A phenylalanine on a helix of dihydrofolate reductase from Actinomycetota stood out at the site studied here, set among other nonpolar side chains and flanked by lysine-bearing loops. Against this site, an 81-residue minibinder with two helices was altered by script-chosen changes. All structures and effects on binding were computed, and none was checked by experiment.

Target sequence: MKLIAIAIVAANGVIGDGVDQPFKFSEDFARFKRVTMGHPLIMGRKTFDSMGLLPGRFSIVITRTPEKLDFPLDKKGTPRAIAVSSLEEAIGEASKRADVAYVLGGGQIYRAAMDYLDEIDLTEVPKDAEGTVTFPELGVQWQEVSREPRSEFDFVTYRRAL

Starting binder: QEQGSSSNKELLEALMDILEDLEDKLWFVKFMAKFYEHKAKKSDDEDEKEELKDIAEFLKNQIKNIKEFIAYLRAMIKKLQ

The predicted pose of the binder on its target:
């Protein structure tokens, strides 16, 4: 299974304040929907509380209290999401379901995922933002493999070096 | 004797389709509310800023209404399952 992190990041590395993202671009919203459709989404509890259930995407919610979450069923009587207590458990559940899964925030989830990621998809905004939550620094093992420039940001893909 | 079961299945599937459409719309309306808030924050024109804030507030009220309807639909679906 390929594990991909997806995030919007400021020039100073800020991805948010723990509640909201520092930038809102309609093209970024549309891209997120397009690339994630049909794939499992791994996220922390706060991110799930903000986003809710998204049609066509199976949510795997990391929380210290998975037993406290109850999820609606799909047409086949299967829960539309699950809650798990660790990132490793979340990756295991995603791999049972698909060949590609996306890791969403928050910042602690991105940091925990760094050693498991195959790719990192960033929307890079060439402006600083205020906030205390940052995306982890990319080490030398991460190579930029594509960059799609836009007027206010770039879509950038990084892949782990061979 | 099976009419109740077949009728409930058709209703259940219709409610689930409506629920998913509303969830997609809710996510989009949440994004649009934040989009207009952000745009208002960056505007230098006081009249534009106030107009954009009014649009964002309207969308926040729609978020509340959509959430209430989603909660109602989920309760109905659970009773039929």
């Amino acid at each position: 299974m390929k594990l991909i992190a997806i995030a919007i990041v400021a020039a100073n590395g800020v991805i948010g304040d723990g509640v909201d993202q520092p930038f809102k671009f309609s093209e970024d919203f549309a891209r997120f929907k397009r690339v994630t459709m049909g794939h499992p989404l791994i996220m922390g509890r706060k991110t799930f509380d903000s986003m809710g259930l998204l049609p066509g995407r199976f949510s795997i919610v990391i929380t210290r209290t998975p037993e406290k979450l109850d999820f609606p069923l799909d047409k086949k009587g299967t829960p539309r999401a699950i809650a798990v207590s660790s990132l490793e458990e979340a990756i295991g559940e995603a791999s049972k379901r698909a060949d590609v899964a996306y890791v969403l925030g928050g910042g602690q989830i991105y940091r925990a995922a760094m050693d498991y990621l195959d790719e990192i998809d960033l929307t890079e905004v060439p402006k600083d933002a205020e906030g205390t939550v940052t995306f982890p620094e990319l080490g030398v093992q991460w190579q930029e493999v594509s960059r799609e420039p836009r007027s206010e940001f770039d879509f950038v893909t990084y892949r782990r070096a061979l | 004797q099976e009419q109740g079961s077949s009728s409930n299945k058709e209703l259940l599937e219709a409610l689930m389709d409506i629920l998913e459409d509303l969830e997609d719309k809710l996510w989009f309306v949440k994004f649009m509310a934040k989009f207009y808030e952000h745009k208002a924050k960056k505007s230098d024109d006081e009249d534009e800023k106030e107009e954009l804030k009014d649009i964002a507030e309207f969308l926040k009220n729609q978020i509340k209404n959509i959430k209430e309807f989603i909660a109602y639909l989920r309760a109905m679906i659970k009773k039929l399952q």

Each mutant was made from and compared with the working design, the best one obtained up to that point. Changed positions always belong to the binder.

The first mutant changed E to D at position 13 and W to F at position 27. E13 had grazed target K75, while W27 lay against target F29, F32, K33 and L54. The mutant was expected to be a stronger binder and became the working design. D13 settled against target K75, and F27 exchanged the contact with target K33 for one with M51. The smaller ring may have fitted this nonpolar patch better, although neither change was tested alone.

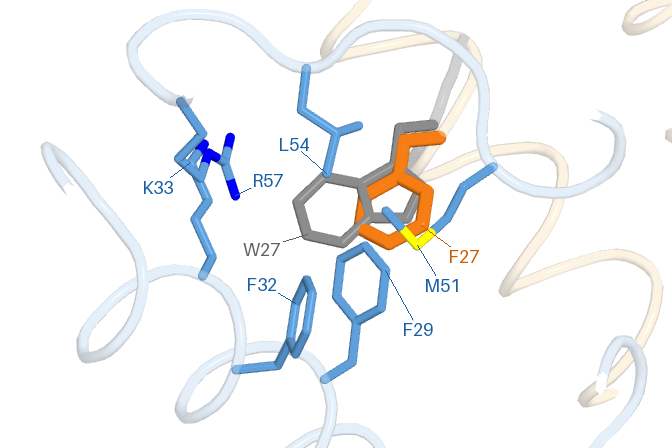
W to F at position 27, with the old side chain gray, the new one orange, and target F29, F32, M51 and L54 blue. Dashes in these pictures mark polar contacts in a single prediction; the description keeps to bonds found in a majority of the models.

Next came H to Q at position 38 and L to Y at position 59. H38 had rested on target P22 and K24, and L59 had no stable contact with the target. Predicted binding was essentially unchanged, so neither change was kept. Q38 touched target F23 and K24 and hydrogen-bonded to the K24 backbone, while Y59 stayed out of the interface. The new bond may only have repaid the loss of the histidine's packing.

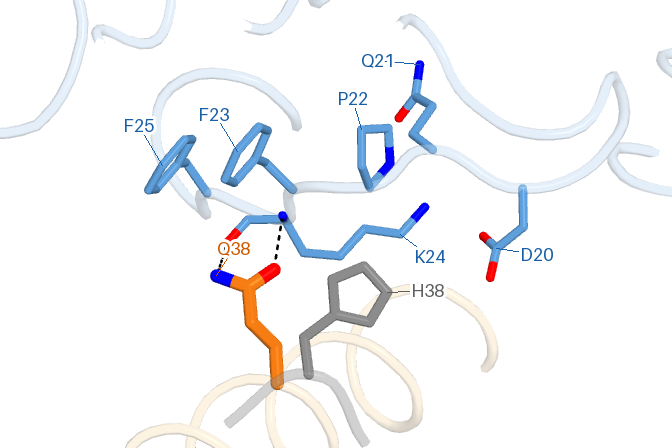
H to Q at position 38, beside target P22, F23 and K24.

F to D at position 28, where the ring had met target F29, was paired with E to A at position 37, outside the interface. A stronger binder was expected, and both changes were carried forward. D28 formed a salt bridge with target K33, which binder F27 now also touched, while binder K34 lost its packing against target D20. Pairing with the lysine was plausibly worth more than the aromatic contact, though helix-favoring A37 could have contributed.

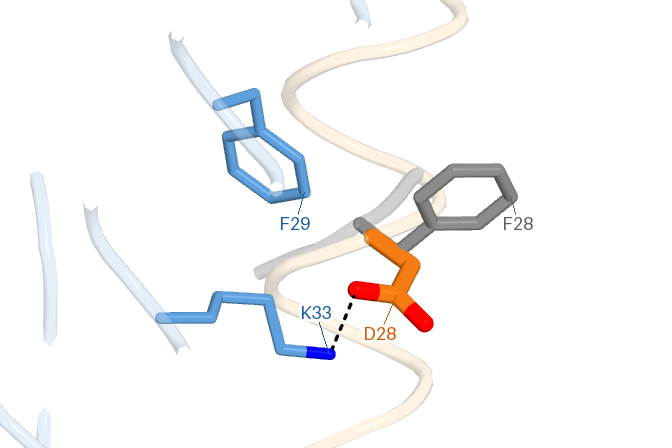
F to D at position 28, with target F29 and K33.

Another mutant changed E to I at position 23, F to Y at positions 27 and 31, and F to N at position 35. E23 had paired with target R80, and F27 had occupied the nonpolar patch. F31 had covered target K24, F25, S26 and F29, with F35 also on that lysine. This was expected to be a far weaker binder and was discarded. It could not be placed reliably on the target. Burying hydroxyl groups and losing a salt bridge were both possible causes.

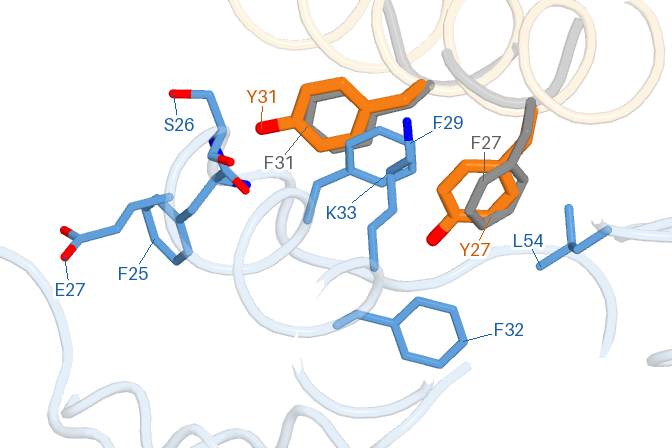
F to Y at positions 27 and 31, overlaid on the earlier pose near target F25, F29, F32 and L54.

E to H at position 20 and F to S at position 27 were combined with K to A at position 34 and F to L at position 35. E20 had touched target P55, and F27 the nonpolar patch. K34 and F35 had met target K24, with K34 also bridging to target D20. Predicted binding fell sharply, and the working design stood. S27 scarcely reached target F29 and L54, the bridge disappeared, and binder Q81 left target L73. Since H20, A34 and L35 retained their packing partners, the emptied patch seemed a likely major cost.

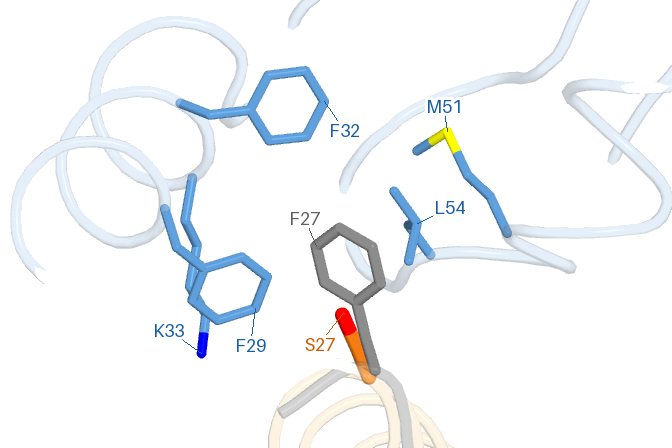
F to S at position 27, facing target F29, F32, M51 and L54.

The next pair was E to P at position 20, beside target P55, and F to L at position 31, over target K24 to S26 and F29. The models pointed to a much weaker binder, which was set aside. No dependable binding arrangement emerged. Proline may have distorted the first helix, and leucine may have covered too little of the ring's footprint.

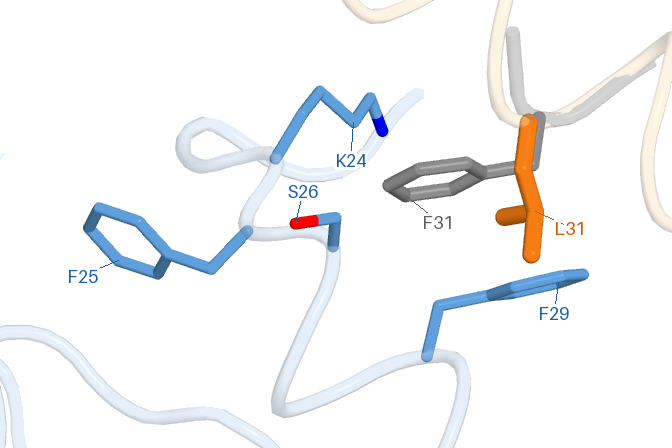
F to L at position 31, superimposed on the earlier pose with target K24, F25, S26 and F29.

D to Q at position 13, D to N at position 24, F to H at position 27 and Q to N at position 81 followed. D13 and Q81 had touched target K75 and L73 respectively, D24 had paired with target K33 and met P55, and F27 had filled the patch. A far weaker binder was expected, and nothing was retained. Its placement was uncertain, but a polar ring in a nonpolar site and a neutralized acid were plausible liabilities.

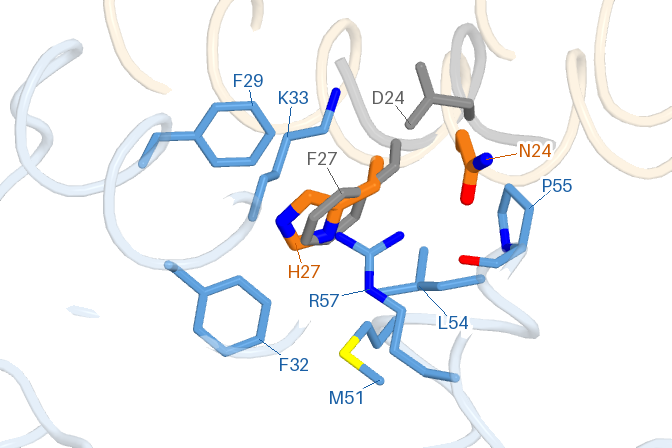
F to H at position 27 and D to N at position 24, overlaid on the earlier pose near target F29, K33, L54 and P55.

A further mutant carried M to Y at position 16, D to M at position 24, F to M at position 31 and K to E at position 34. M16 had lain on target D74 and K75, D24 and K34 had bridged to target K33 and D20, and F31 had spanned target K24 to S26 and F29. It was rejected as a much weaker predicted binder. Y16 gained a hydrogen bond to the target D74 backbone, and E34 paired with target K24 but sat near the like-charged D20. M24 offered only packing, M31 reached only target F29, and binder F27 and Q81 lost target F29 and L73. The new polar bonds apparently could not offset these losses.

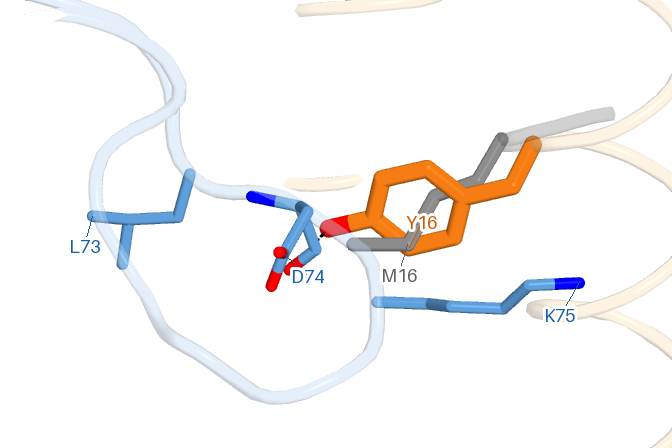
M to Y at position 16, beside target L73, D74 and K75.

D to E at position 13 and E to G at position 20 accompanied D to T at position 28 and R to L at position 74. The old residues had, in order, touched target K75, touched P55, paired with K33 and faced the like-charged R80. The mutant was expected to bind about as well, leaving the working design in place. E13 and G20 only brushed their partners, but T28 hydrogen-bonded to target K33 and met F29, L74 reached target P72, and binder Q81 bonded to the target D74 backbone. Gains and losses may have cancelled.

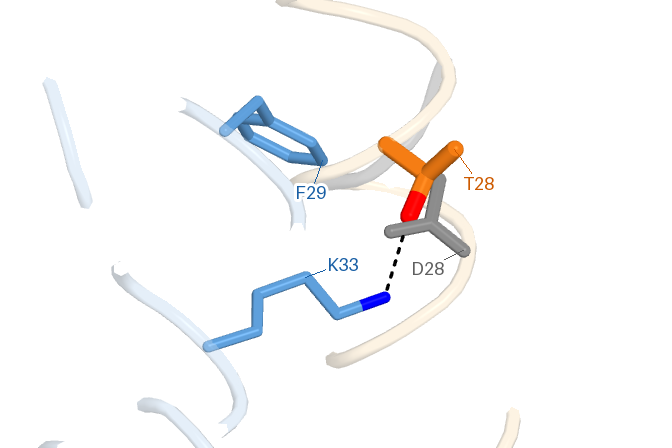
D to T at position 28, with target F29 and K33.

Then came Q to S at position 1, K to G at position 34, H to Q at position 38 and D to S at position 44. K34 had bridged to target D20, and both it and H38 had touched target K24. The other two had no lasting contacts. This mutant was expected to be a stronger binder and took over as the working design. G34 gave up the bridge, while Q38 lay against target F23 and K24 and hydrogen-bonded to the backbone of Q21, P22 and K24. An amide suits exposed backbone, but the same glutamine had brought no gain earlier, so removing the lysine may have let it engage the loop more fully.

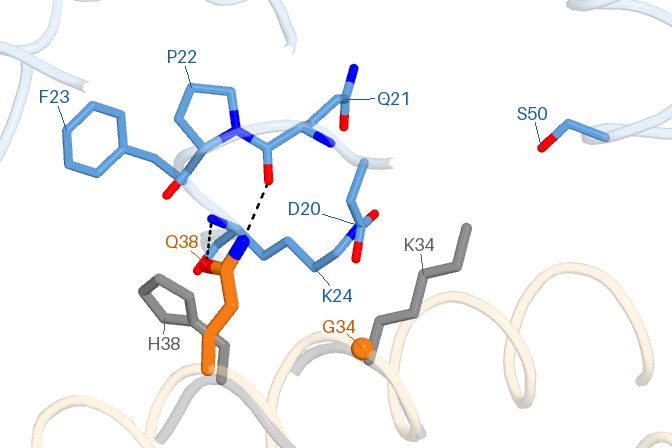
H to Q at position 38 and K to G at position 34, along target D20 to K24.

E to A at position 50 and I to V at position 63 altered second-helix residues without regular target partners. Expected binding stayed level, and the changes were dropped. Neither new residue engaged the target, which probably explained the result.

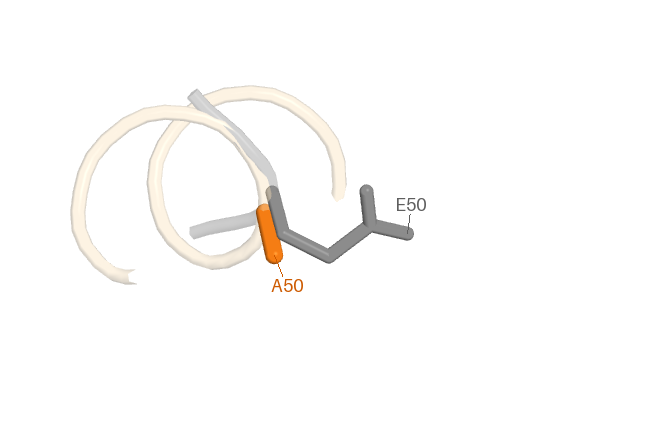
E to A at position 50, with no target residue near enough to draw.

M to R at position 16, L to A at position 19, F to H at position 31 and G to D at position 34 were tried together. M16 had met target D74 and K75, and F31 the surface around target F25, while L19 and G34 had skimmed target R80 and K24. The prediction was for a far weaker binder, and the working design was kept. The complex was too uncertain to assign contacts. Arginine near target K75 and a more polar ring at position 31 could each have hurt.

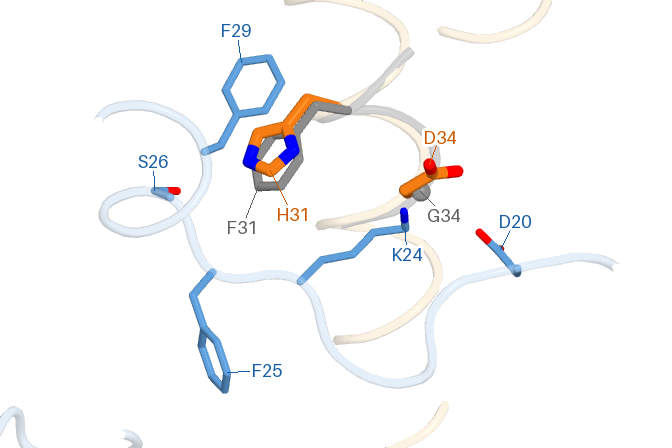
F to H at position 31 and G to D at position 34, overlaid on the earlier pose near target D20, K24, F25 and F29.

Another set comprised F to M at position 27, K to L at position 30, K to Y at position 42 and Q to H at position 81. F27 had sat in the patch, K30 had bonded to the target S50 backbone, K42 had grazed target P22 and F23, and Q81 had met target L73. Expected to be a weaker binder, this mutant was not adopted. M27 kept the patch contacts except target M51, L30 lost the hydrogen bond, Y42 made no stable contact, and H81 stayed on target L73. Methionine's nonpolar character may have limited the damage.

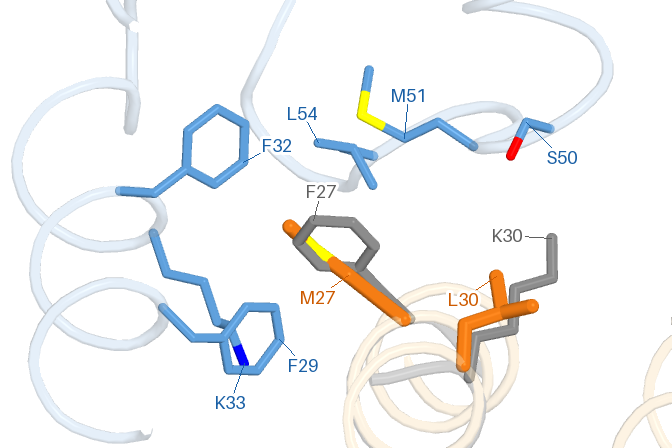
F to M at position 27 and K to L at position 30, with target F29, F32, S50 and M51.

M to D at position 16, E to R at position 20, E to I at position 23 and F to L at position 31 came next. M16 had touched target D74 and K75, both glutamates target P55, and F31 the surface around target F25. E23 had also paired with target R80. Modelled binding was far weaker, and the changes were abandoned. No reliable pose was found, perhaps reflecting the loss of both the salt bridge and the aromatic ring.

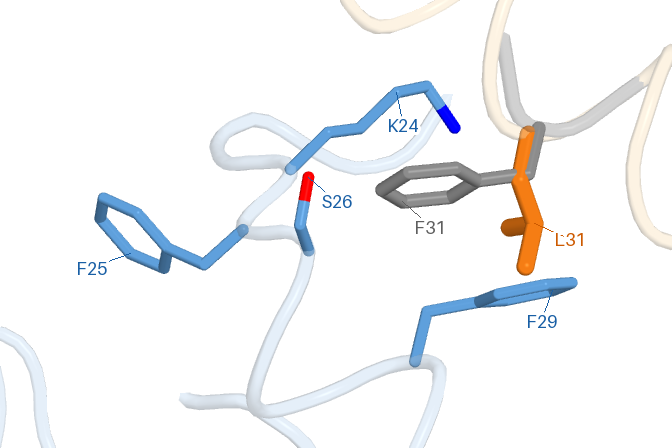
F to L at position 31, placed on the earlier pose beside target K24, F25, S26 and F29.

F to P at position 31 and Q to L at position 38 replaced the ring over target F25 and the amide bonded to the adjoining loop. A much weaker binder was expected, so the working design remained. The model gave no trustworthy placement. Proline probably disturbed the helix, and a leucine side chain cannot form hydrogen bonds.

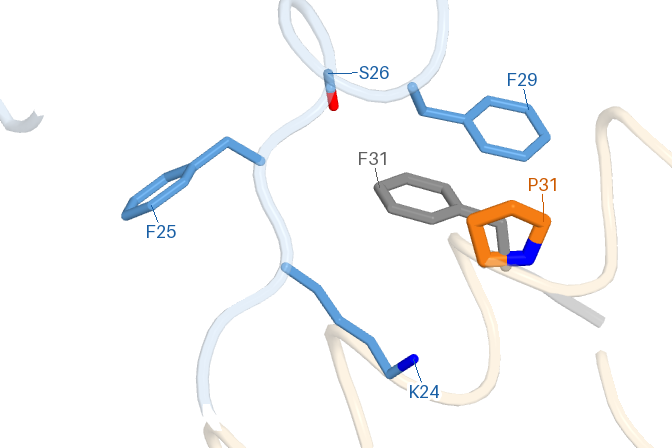
F to P at position 31, overlaid on the earlier pose with target K24, F25, S26 and F29.

M to A at position 16, D to K at position 17 and E to K at position 23 were joined by Q to L at position 38. M16 had met target D74 and K75, the acids had paired with target K75 and R80, and Q38 had bonded to the target loop backbone. This mutant was expected to be a far weaker binder and went no further. Its position on the target was unresolved. Turning salt bridges into repulsions was a likely cause, alongside the lost hydrogen bonds.

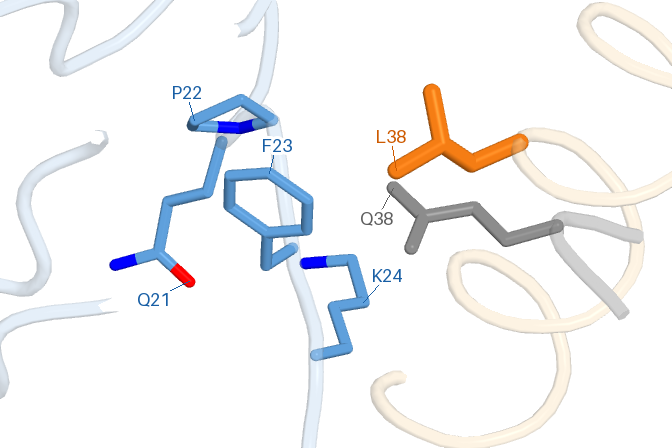
Q to L at position 38, with target Q21, P22, F23 and K24.

Q to N at position 3 and K to Q at position 67 involved residues outside the interface. No appreciable difference in binding was predicted, and neither was kept. Both replacements likewise lacked persistent target contacts, consistent with a neutral result.

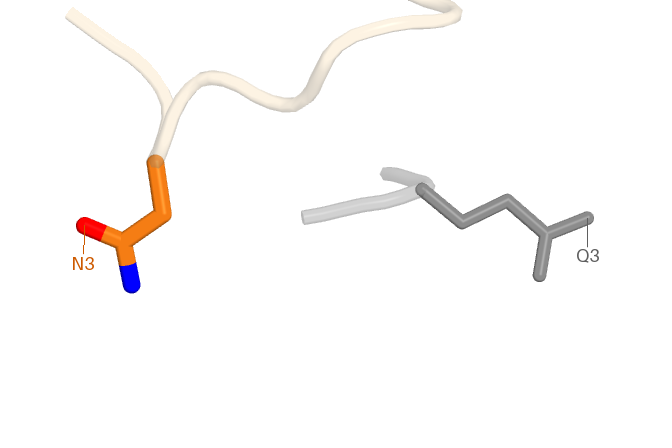
Q to N at position 3, with the old binder overlaid on the new pose and no target residue near enough to draw.

E to D at position 23, F to E at position 31, F to V at position 35 and Q to Y at position 81 formed another mutant. E23 had engaged target P55 and R80, F31 the surface around target F25, F35 target K24, and Q81 target L73. It was expected to be a much weaker binder and was discarded. D23, V35 and Y81 kept those partners, but E31, though paired with target K24 and touching F29, lost F25 and S26. Binder E20 left target P55, Q38 lost its bond to target Q21, and binder K42 paired with target E152 while nearing the like-charged K127. New charge pairs apparently could not replace the ring's packing.

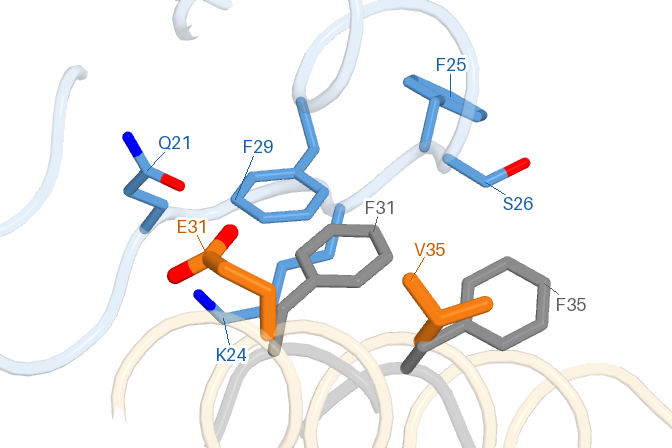
F to E at position 31 and F to V at position 35, near target K24, F25, S26 and F29.

The best design overall was the tenth mutant, which was expected to be a far stronger binder than the start. Its accumulated changes were S1, D13, F27, D28, G34, A37, Q38 and S44, and its interface was modelled with confidence.

Final binder: SEQGSSSNKELLDALMDILEDLEDKLFDVKFMAGFYAQKAKKSSDEDEKEELKDIAEFLKNQIKNIKEFIAYLRAMIKKLQ

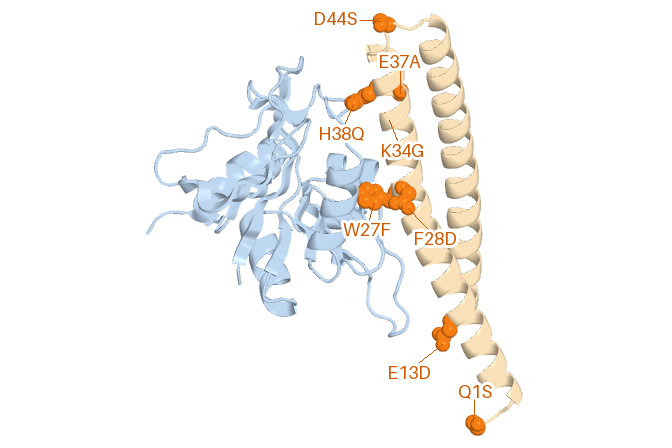
The final complex, with the target pale blue, the binder pale orange and side chains differing from the start as orange spheres.

The predictions favored a binder whose first helix presented two phenylalanines, F27 against target F29, F32, K33, M51 and L54, and F31 across target K24, F25, S26 and F29. Around them, they favored acids facing the target's basic residues: D17 toward K75, E23 toward R80, and D24 and D28 toward K33, although hydrogen-bonding threonine was tolerated at position 28 in one combination. Binder K30 and Q38 supplied hydrogen bonds to target backbone, the latter most fully alongside G34, while M16 and F35 added nonpolar packing. The predictions disfavored polar replacements at position 27, any tested replacement of F31, prolines in the first helix and reversal of the paired acids, though each was seen only alongside other changes. Mutants altered solely away from the interface offered no predicted gain.